Q: A histidine sits on a helix at this site on tRNA (guanine-N(1)-)-methyltransferase, where a 71-residue minibinder is modelled. The target sequence is: MKIDFLTLFPEMFEGVLGSSILQKAQEKDAVQFQVVNFREYSDNKHNTVDDYPYGGGAGMVLKPQPVFDAVEDLTSKAAAAPRIILVCPQGERFTQKKAEQLAKEEHLLFICGHYEGYDERIREHLVTDEISIGDFVLTGGELPAMMIADSVVRLLPGVLGKEASHIEDSFSTGLLEHPHYTRPADYKGLKVPETLLSGNHAKIEEWRNKESIRRTYLRRPDLLKDHPLTEQQRKWISEWEKE

The binder starts as: MTREEVERRIAMYKEVAASLADYVIQMALKGDYESEESTKRNARRVARILVGLEEQRVEVLKEEAEEAERQ

The two are predicted to dock like this:
Amino acid sequence: MKIDFLTLFPEMFEGVLGSSILQKAQEKDAVQFQVVNFREYSDNKHNTVDDYPYGGGAGMVLKPQPVFDAVEDLTSKAAAAPRIILVCPQGERFTQKKAEQLAKEEHLLFICGHYEGYDERIREHLVTDEISIGDFVLTGGELPAMMIADSVVRLLPGVLGKEASHIEDSFSTGLLEHPHYTRPADYKGLKVPETLLSGNHAKIEEWRNKESIRRTYLRRPDLLKDHPLTEQQRKWISEWEKE
Amino acid sequence: MTREEVERRIAMYKEVAASLADYVIQMALKGDYESEESTKRNARRVARILVGLEEQRVEVLKEEAEEAERQ
């Protein structure tokens, strides 16, 4: 996969793209990152990228020309058409399912100049996807673009090892993940649940499933609304509703 | 933009459009209407890009025809 970031602050990406799983993904040739300063595409002496809005108002609006020209240049060099992603409050909610969809693409391109205040022609004629990471406003799209990239890249073949390693992740099943325990079995009187120590894989899986449903029921009941539940899961929820 | 580059981009974006159409069908079959509707919005945006590219292609072909008549 190729991922391009259009930004005014390319240095913001160095720590994230050069670290941990994203670094390893690049070393395995699972992803290629490119960070481009689109100020370099400005067509005027002062390399301006924003201006005052028509009709007045507070703040500055990102001009279409440097963004369009940067996308044009990157697309002219591309082997596959990019999904051109604007991170903004107006976008669809970013979810694990959206990450899974984007992980099937060959090329992603993020526009990161402002968080709000884009010339509307950028949104209407250039962008393929508008994505929101939540009901709040940021100073720019760089942080959310890196969050989305992290979530997508970890889904690519060979990045986390086996496909099964992320199938049970929170939201991949549509439920919150079960509790995890590791050695030691007794930490300062704090003990691992006996079921996990039993060596009975069937009981362990039942325990995990029950804990996942219980966590979801208590903390994120909205996730259960459209989730296909088994008869056993329905029985557990019915019991908890009586508590 | 050259004729070859415009036609290359049209072909590339048609592949994205086909992928999105397949995903719409998959989400509809699963009853995931939120993802279906979201993906339809993405497909409309890609279609707008393709319309813009086809208009550019028409202009390139018109320029080529006019140049050939002068020769």

How should I read the results?

A: All structures and binding effects here are calculated, and only experiments could confirm them. Each round mutates the template, the best binder so far. Mutations are always in the binder, and the residues they touch are the target's.

Q: What does changing arginine 8 to valine and arginine 9 to alanine do?

A: On the binder's first helix, Arg8 hydrogen-bonds to the backbone of Thr75, Ser76 and Ala78, while Arg9 forms a salt bridge with Glu72. The pair is predicted to diminish binding sharply, leaving no reliable pose. Short nonpolar side chains presumably cannot replace those polar links.

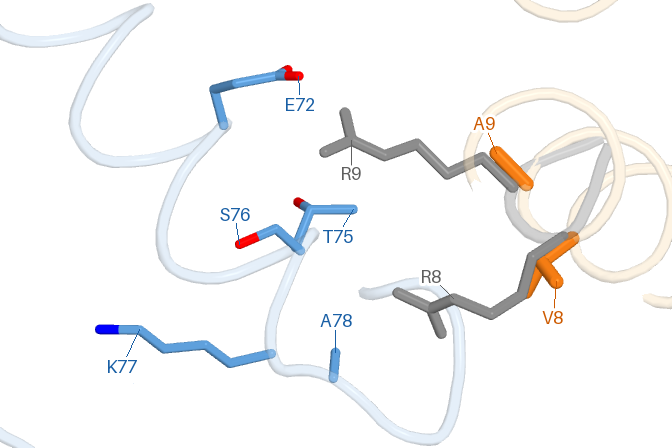
Arginine 8 to valine and arginine 9 to alanine, overlaid on the template's pose near Glu72, Thr75 and Ser76, with old side chains gray, new ones orange and target residues blue. Here and below, any dashes link polar atoms that lie close in one sampled model; the text follows the consensus of the predictions, so the two can differ.

Q: And tyrosine 13 to valine?

A: Tyr13, on the same helix, rests against Ala81. This is a large predicted loss, with no dependable placement. Valine probably lacks the necessary reach.

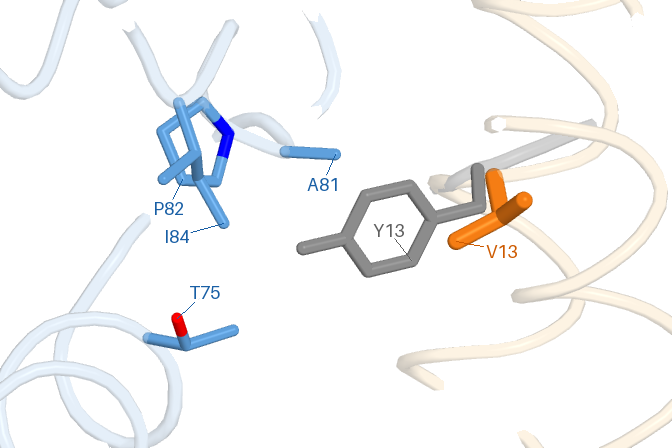
Tyrosine 13 to valine, overlaid on the template's pose near Ala81 and Pro82.

Q: What about valine 16 to glutamate with arginine 45 to serine?

A: Val16 touches Ala81. Arg45, on the second helix, pairs with Glu130 and bonds to Arg123's backbone. Predicted binding is about unchanged, so the template stays. In a different pose, Glu16 pairs with Arg83 and Lys98, though close to the negative Asp129, and Ser45 bonds to Thr128's backbone. The new links may offset the lost ones.

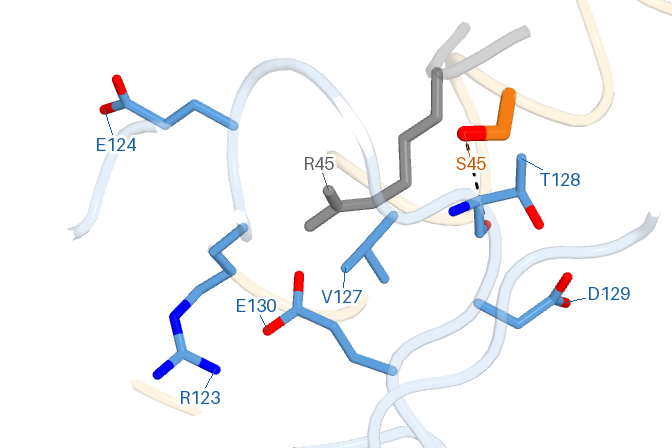
Arginine 45 to serine, near Arg123, Thr128 and Glu130.

Q: Tyrosine 23 to glutamate, arginine 41 to tyrosine and arginine 45 to methionine?

A: Tyr23 leans on Gln101, Arg41 grazes Glu92, and Arg45 pairs with Glu130. The calculation strongly disfavors the set and settles on no clear pose. Removing positive charge beside target glutamates may hurt, but no mutation is isolated.

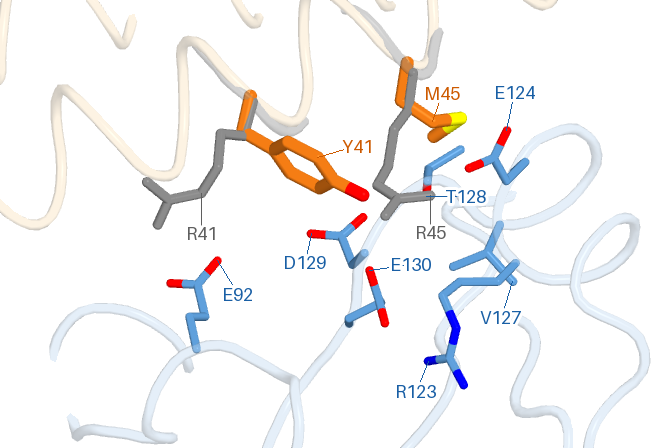
Arginine 45 to methionine and arginine 41 to tyrosine, overlaid on the template's pose near Glu130 and Glu92.

Q: Methionine 12 to phenylalanine, serine 38 to tyrosine and glutamate 55 to lysine?

A: Met12 lies against Ala78, Ala80 and Ala81, Ser38 bonds to Glu92, and Glu55 has no lasting partner. Predicted binding holds level, and the template stands. The pose shifts, with Phe12 reaching Thr75 and Pro82 and Tyr38 lying on Gly91 and Glu92, perhaps trading hydrogen bonding for packing.

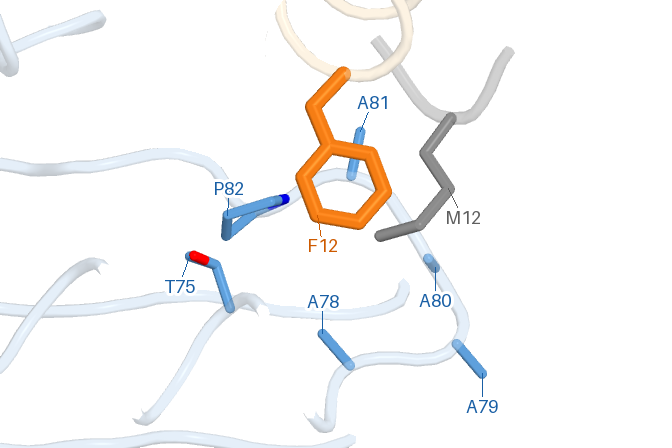
Methionine 12 to phenylalanine, near Thr75, Ala81 and Pro82.

Q: Glutamate 5 to isoleucine, arginine 8 to phenylalanine and arginine 48 to lysine?

A: Glu5 brushes Ser76, Arg8 bonds to the backbone there, and Arg48 bonds to Glu124's backbone and touches His125. The variant is predicted to bind more weakly, and its placement is uncertain. Phenylalanine's inability to donate hydrogen bonds may contribute.

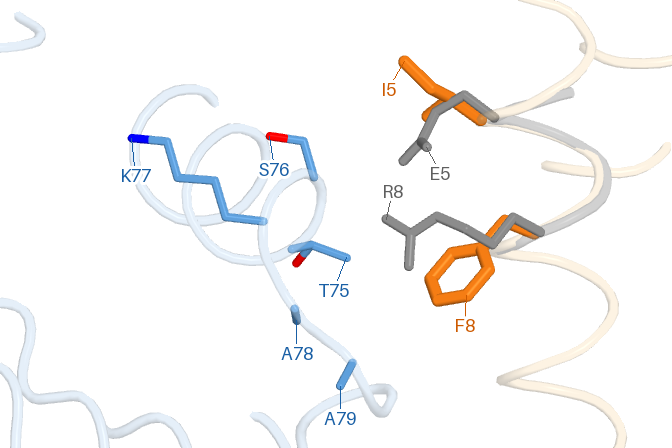
Arginine 8 to phenylalanine and glutamate 5 to isoleucine, overlaid on the template's pose near Thr75 and Ser76.

Q: How does methionine 12 to tyrosine fare?

A: Met12 contacts the target's alanine-rich stretch. Tyrosine is strongly disfavored by the calculation, with no trustworthy pose. Since phenylalanine was tolerated, albeit alongside other mutations, the hydroxyl may be the trouble on this nonpolar surface.

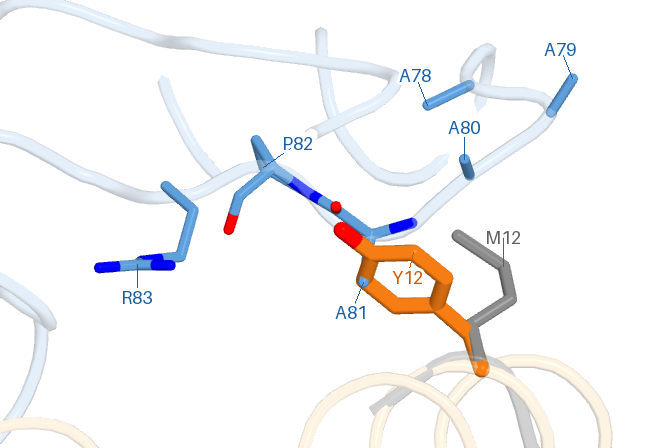
Methionine 12 to tyrosine, overlaid on the template's pose near Ala78, Ala80 and Ala81.

Q: And glycine 52 to tryptophan?

A: Gly52, on the second helix, makes no sustained contact. Tryptophan is predicted to boost binding greatly, and this becomes the template. It packs against His125, likely covering surface that glycine left bare. The binder's Arg8 also trades its backbone bonds for a salt bridge with Glu72.

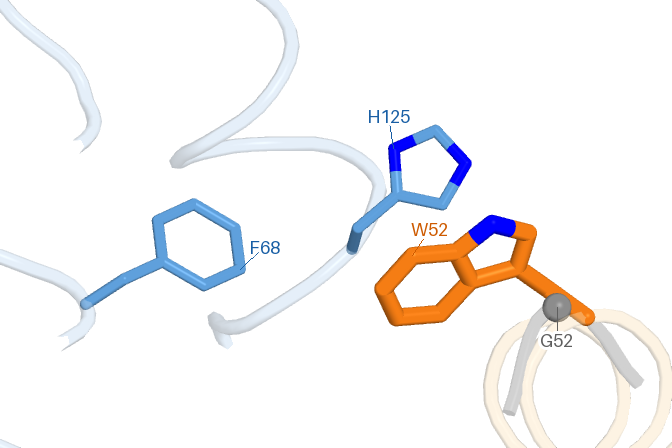
Glycine 52 to tryptophan, near Phe68 and His125, with the old binder overlaid on the new pose.

Q: Glutamate 5 to glutamine, tyrosine 23 to lysine and threonine 39 to asparagine?

A: Glu5 now sits near the like-charged Glu72, Tyr23 touches Gln101 and Lys104, and Thr39 bonds to Gln101. Together they give a predicted gain and are carried forward. Gln5 packs on Glu72, Lys23 pairs with Glu105 despite nearby Arg83, and Asn39 keeps the Gln101 bond. Better charge matching is a plausible reason.

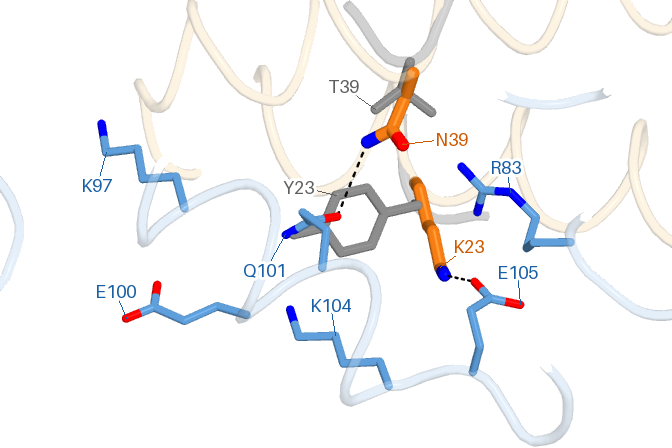
Tyrosine 23 to lysine and threonine 39 to asparagine, near Arg83, Gln101 and Glu105.

Q: Glutamine 5 to methionine with isoleucine 49 to leucine?

A: Gln5 touches Glu72, and Ile49 lies against His125 and Leu126. The prediction hardly moves, so neither is kept. Both replacements retain those partners, suggesting similar bulk suffices, though the binder's Arg9 loses its salt bridge.

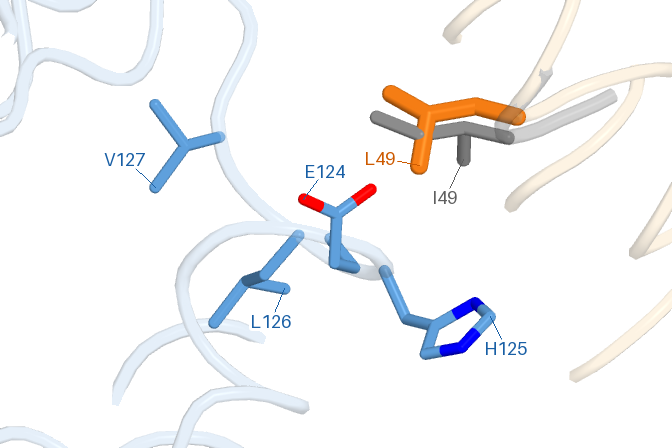
Isoleucine 49 to leucine, near His125 and Leu126.

Q: What about tyrosine 13 to leucine?

A: In this template, Tyr13 bonds to Leu126's backbone and packs against Thr128. Leucine is predicted to diminish binding. It only skims Thr128, and the binder's salt bridges to Glu72 disappear. As with valine, the missing reach and hydroxyl probably matter.

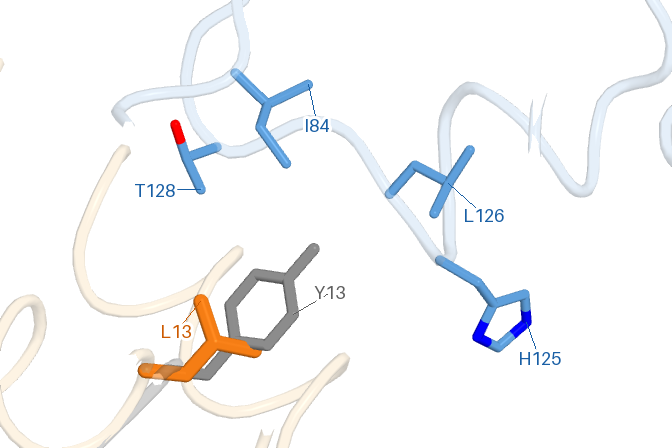
Tyrosine 13 to leucine, near Leu126 and Thr128.

Q: Arginine 8 to serine, arginine 9 to isoleucine and arginine 41 to lysine?

A: Arg8 and Arg9 pair with Glu72, and Arg41 with Glu92. The result is predicted to bind much more weakly. Ser8 and Lys41 lose contact, while Ile9 merely touches Glu72. The lost salt bridges are the likely cost.

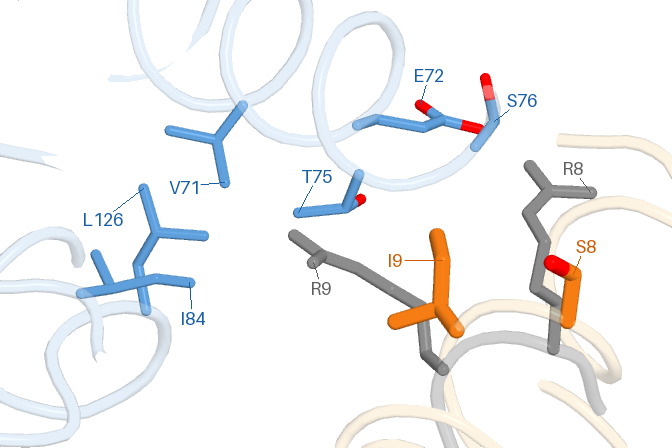
Arginine 9 to isoleucine and arginine 8 to serine, near Glu72 and Ser76.

Q: Lysine 14 to glutamine with leucine 61 to isoleucine?

A: They lie on different helices, and neither steadily touches the target. The pair is favored by the calculation and joins the template. Neither new residue makes steady contact either. The binder's Arg45 adds a bond to Val127's backbone, but the contacts offer no clear explanation.

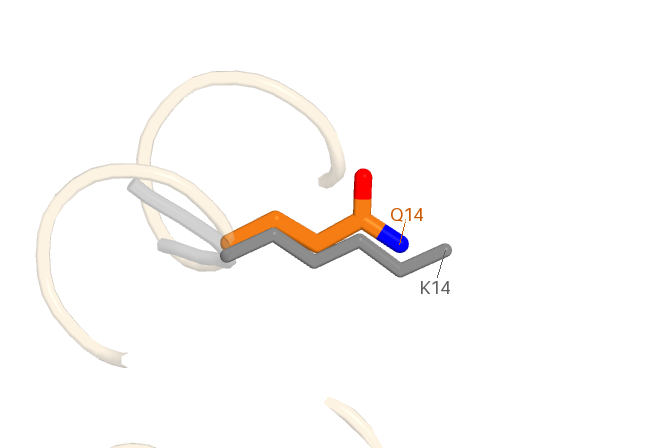
Lysine 14 to glutamine, with no target residue near enough to draw.

Q: Glutamate 15 to lysine with lysine 23 to tyrosine?

A: Glu15 bonds to Ala81's backbone, and Lys23 pairs with Glu105. This is a predicted loss. Lys15 only packs on Ala81, and Tyr23 hydrogen-bonds to Glu105 and Gln101's backbone. The binder's Glu34 also releases Lys97, so weaker charge pairing may be responsible.

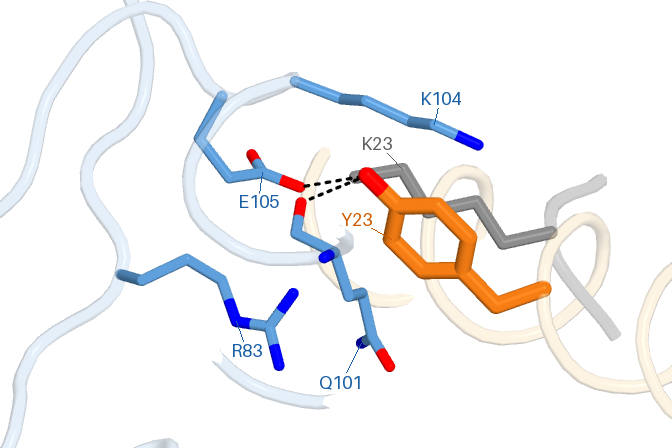
Lysine 23 to tyrosine, near Gln101 and Glu105.

Q: Glutamine 5 to lysine with arginine 8 to aspartate?

A: Gln5 now only grazes Glu72, while Arg8 pairs with it and touches Ser76. The calculation heavily disfavors the pair. Asp8 loses contact, and Lys5 hardly reaches Glu72. A short acid probably suits this acidic spot poorly.

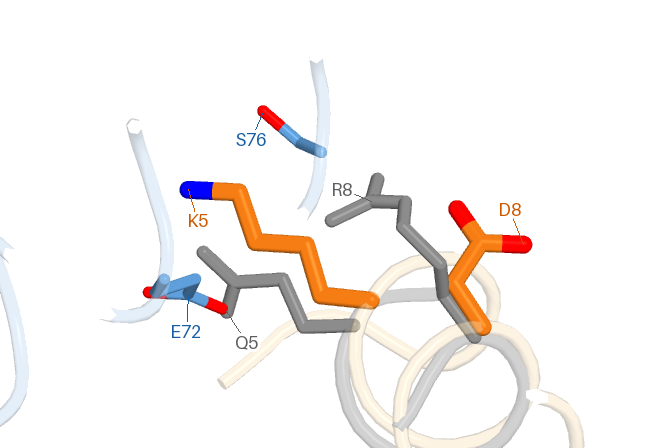
Arginine 8 to aspartate and glutamine 5 to lysine, near Glu72 and Ser76.

Q: Serine 38 to tryptophan with tryptophan 52 to histidine?

A: Ser38 bonds to Glu92 and Lys98, and Trp52 covers His125. The variant is predicted to bind more weakly. Trp38 packs on Gly91 and Glu92 without those bonds, and His52 meets His125 with a smaller ring. Either could account for it.

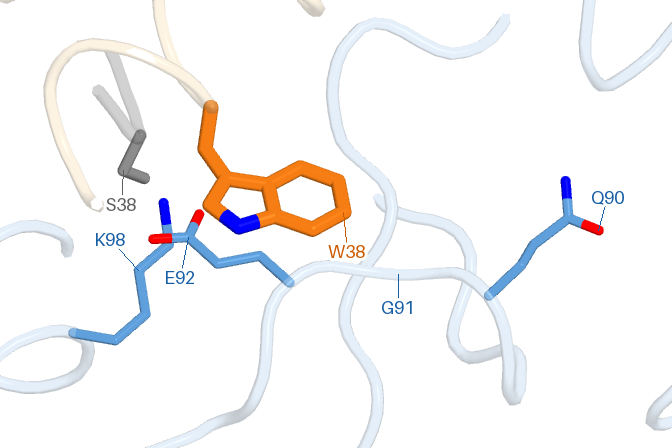
Serine 38 to tryptophan, near Gly91, Glu92 and Lys98.

Q: Which design comes out best?

A: The template carrying Gln5, Gln14, Lys23, Asn39, Trp52 and Ile61 has a confidently modelled interface and is predicted to bind far more tightly than the start. Its sequence is: MTREQVERRIAMYQEVAASLADKVIQMALKGDYESEESNKRNARRVARILVWLEEQRVEVIKEEAEEAERQ

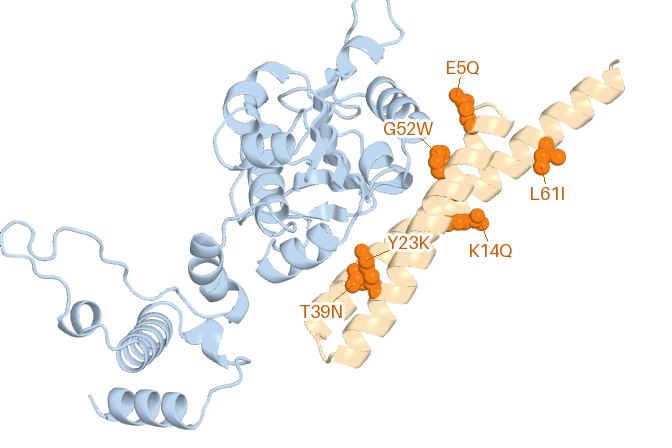
The final complex, with the target pale blue, the binder pale orange and side chains that differ from the start as orange spheres.

Q: What does this target want from a binder?

A: The predictions most clearly favor tryptophan at binder position 52, against the target's His125, and tyrosine at 13, reaching Leu126 and Thr128. They also suit nonpolar side chains at 12, by Ala81, and 49, by His125 and Leu126.

Evidence for the polar positions comes from combined mutations, so it is less certain. It favors arginines at 8 and 9 by Glu72, a neutral residue at 5, lysine at 23 by Glu105, and hydrogen bonding from 38 and 39. Arginines at 41 and 45 meet Glu92 and Glu130, although serine at 45 is tolerated with Glu16 in another pose.

The calculations argue against aliphatic residues at 13, tyrosine at 12 and giving up Arg8, whose every replacement comes with a predicted loss.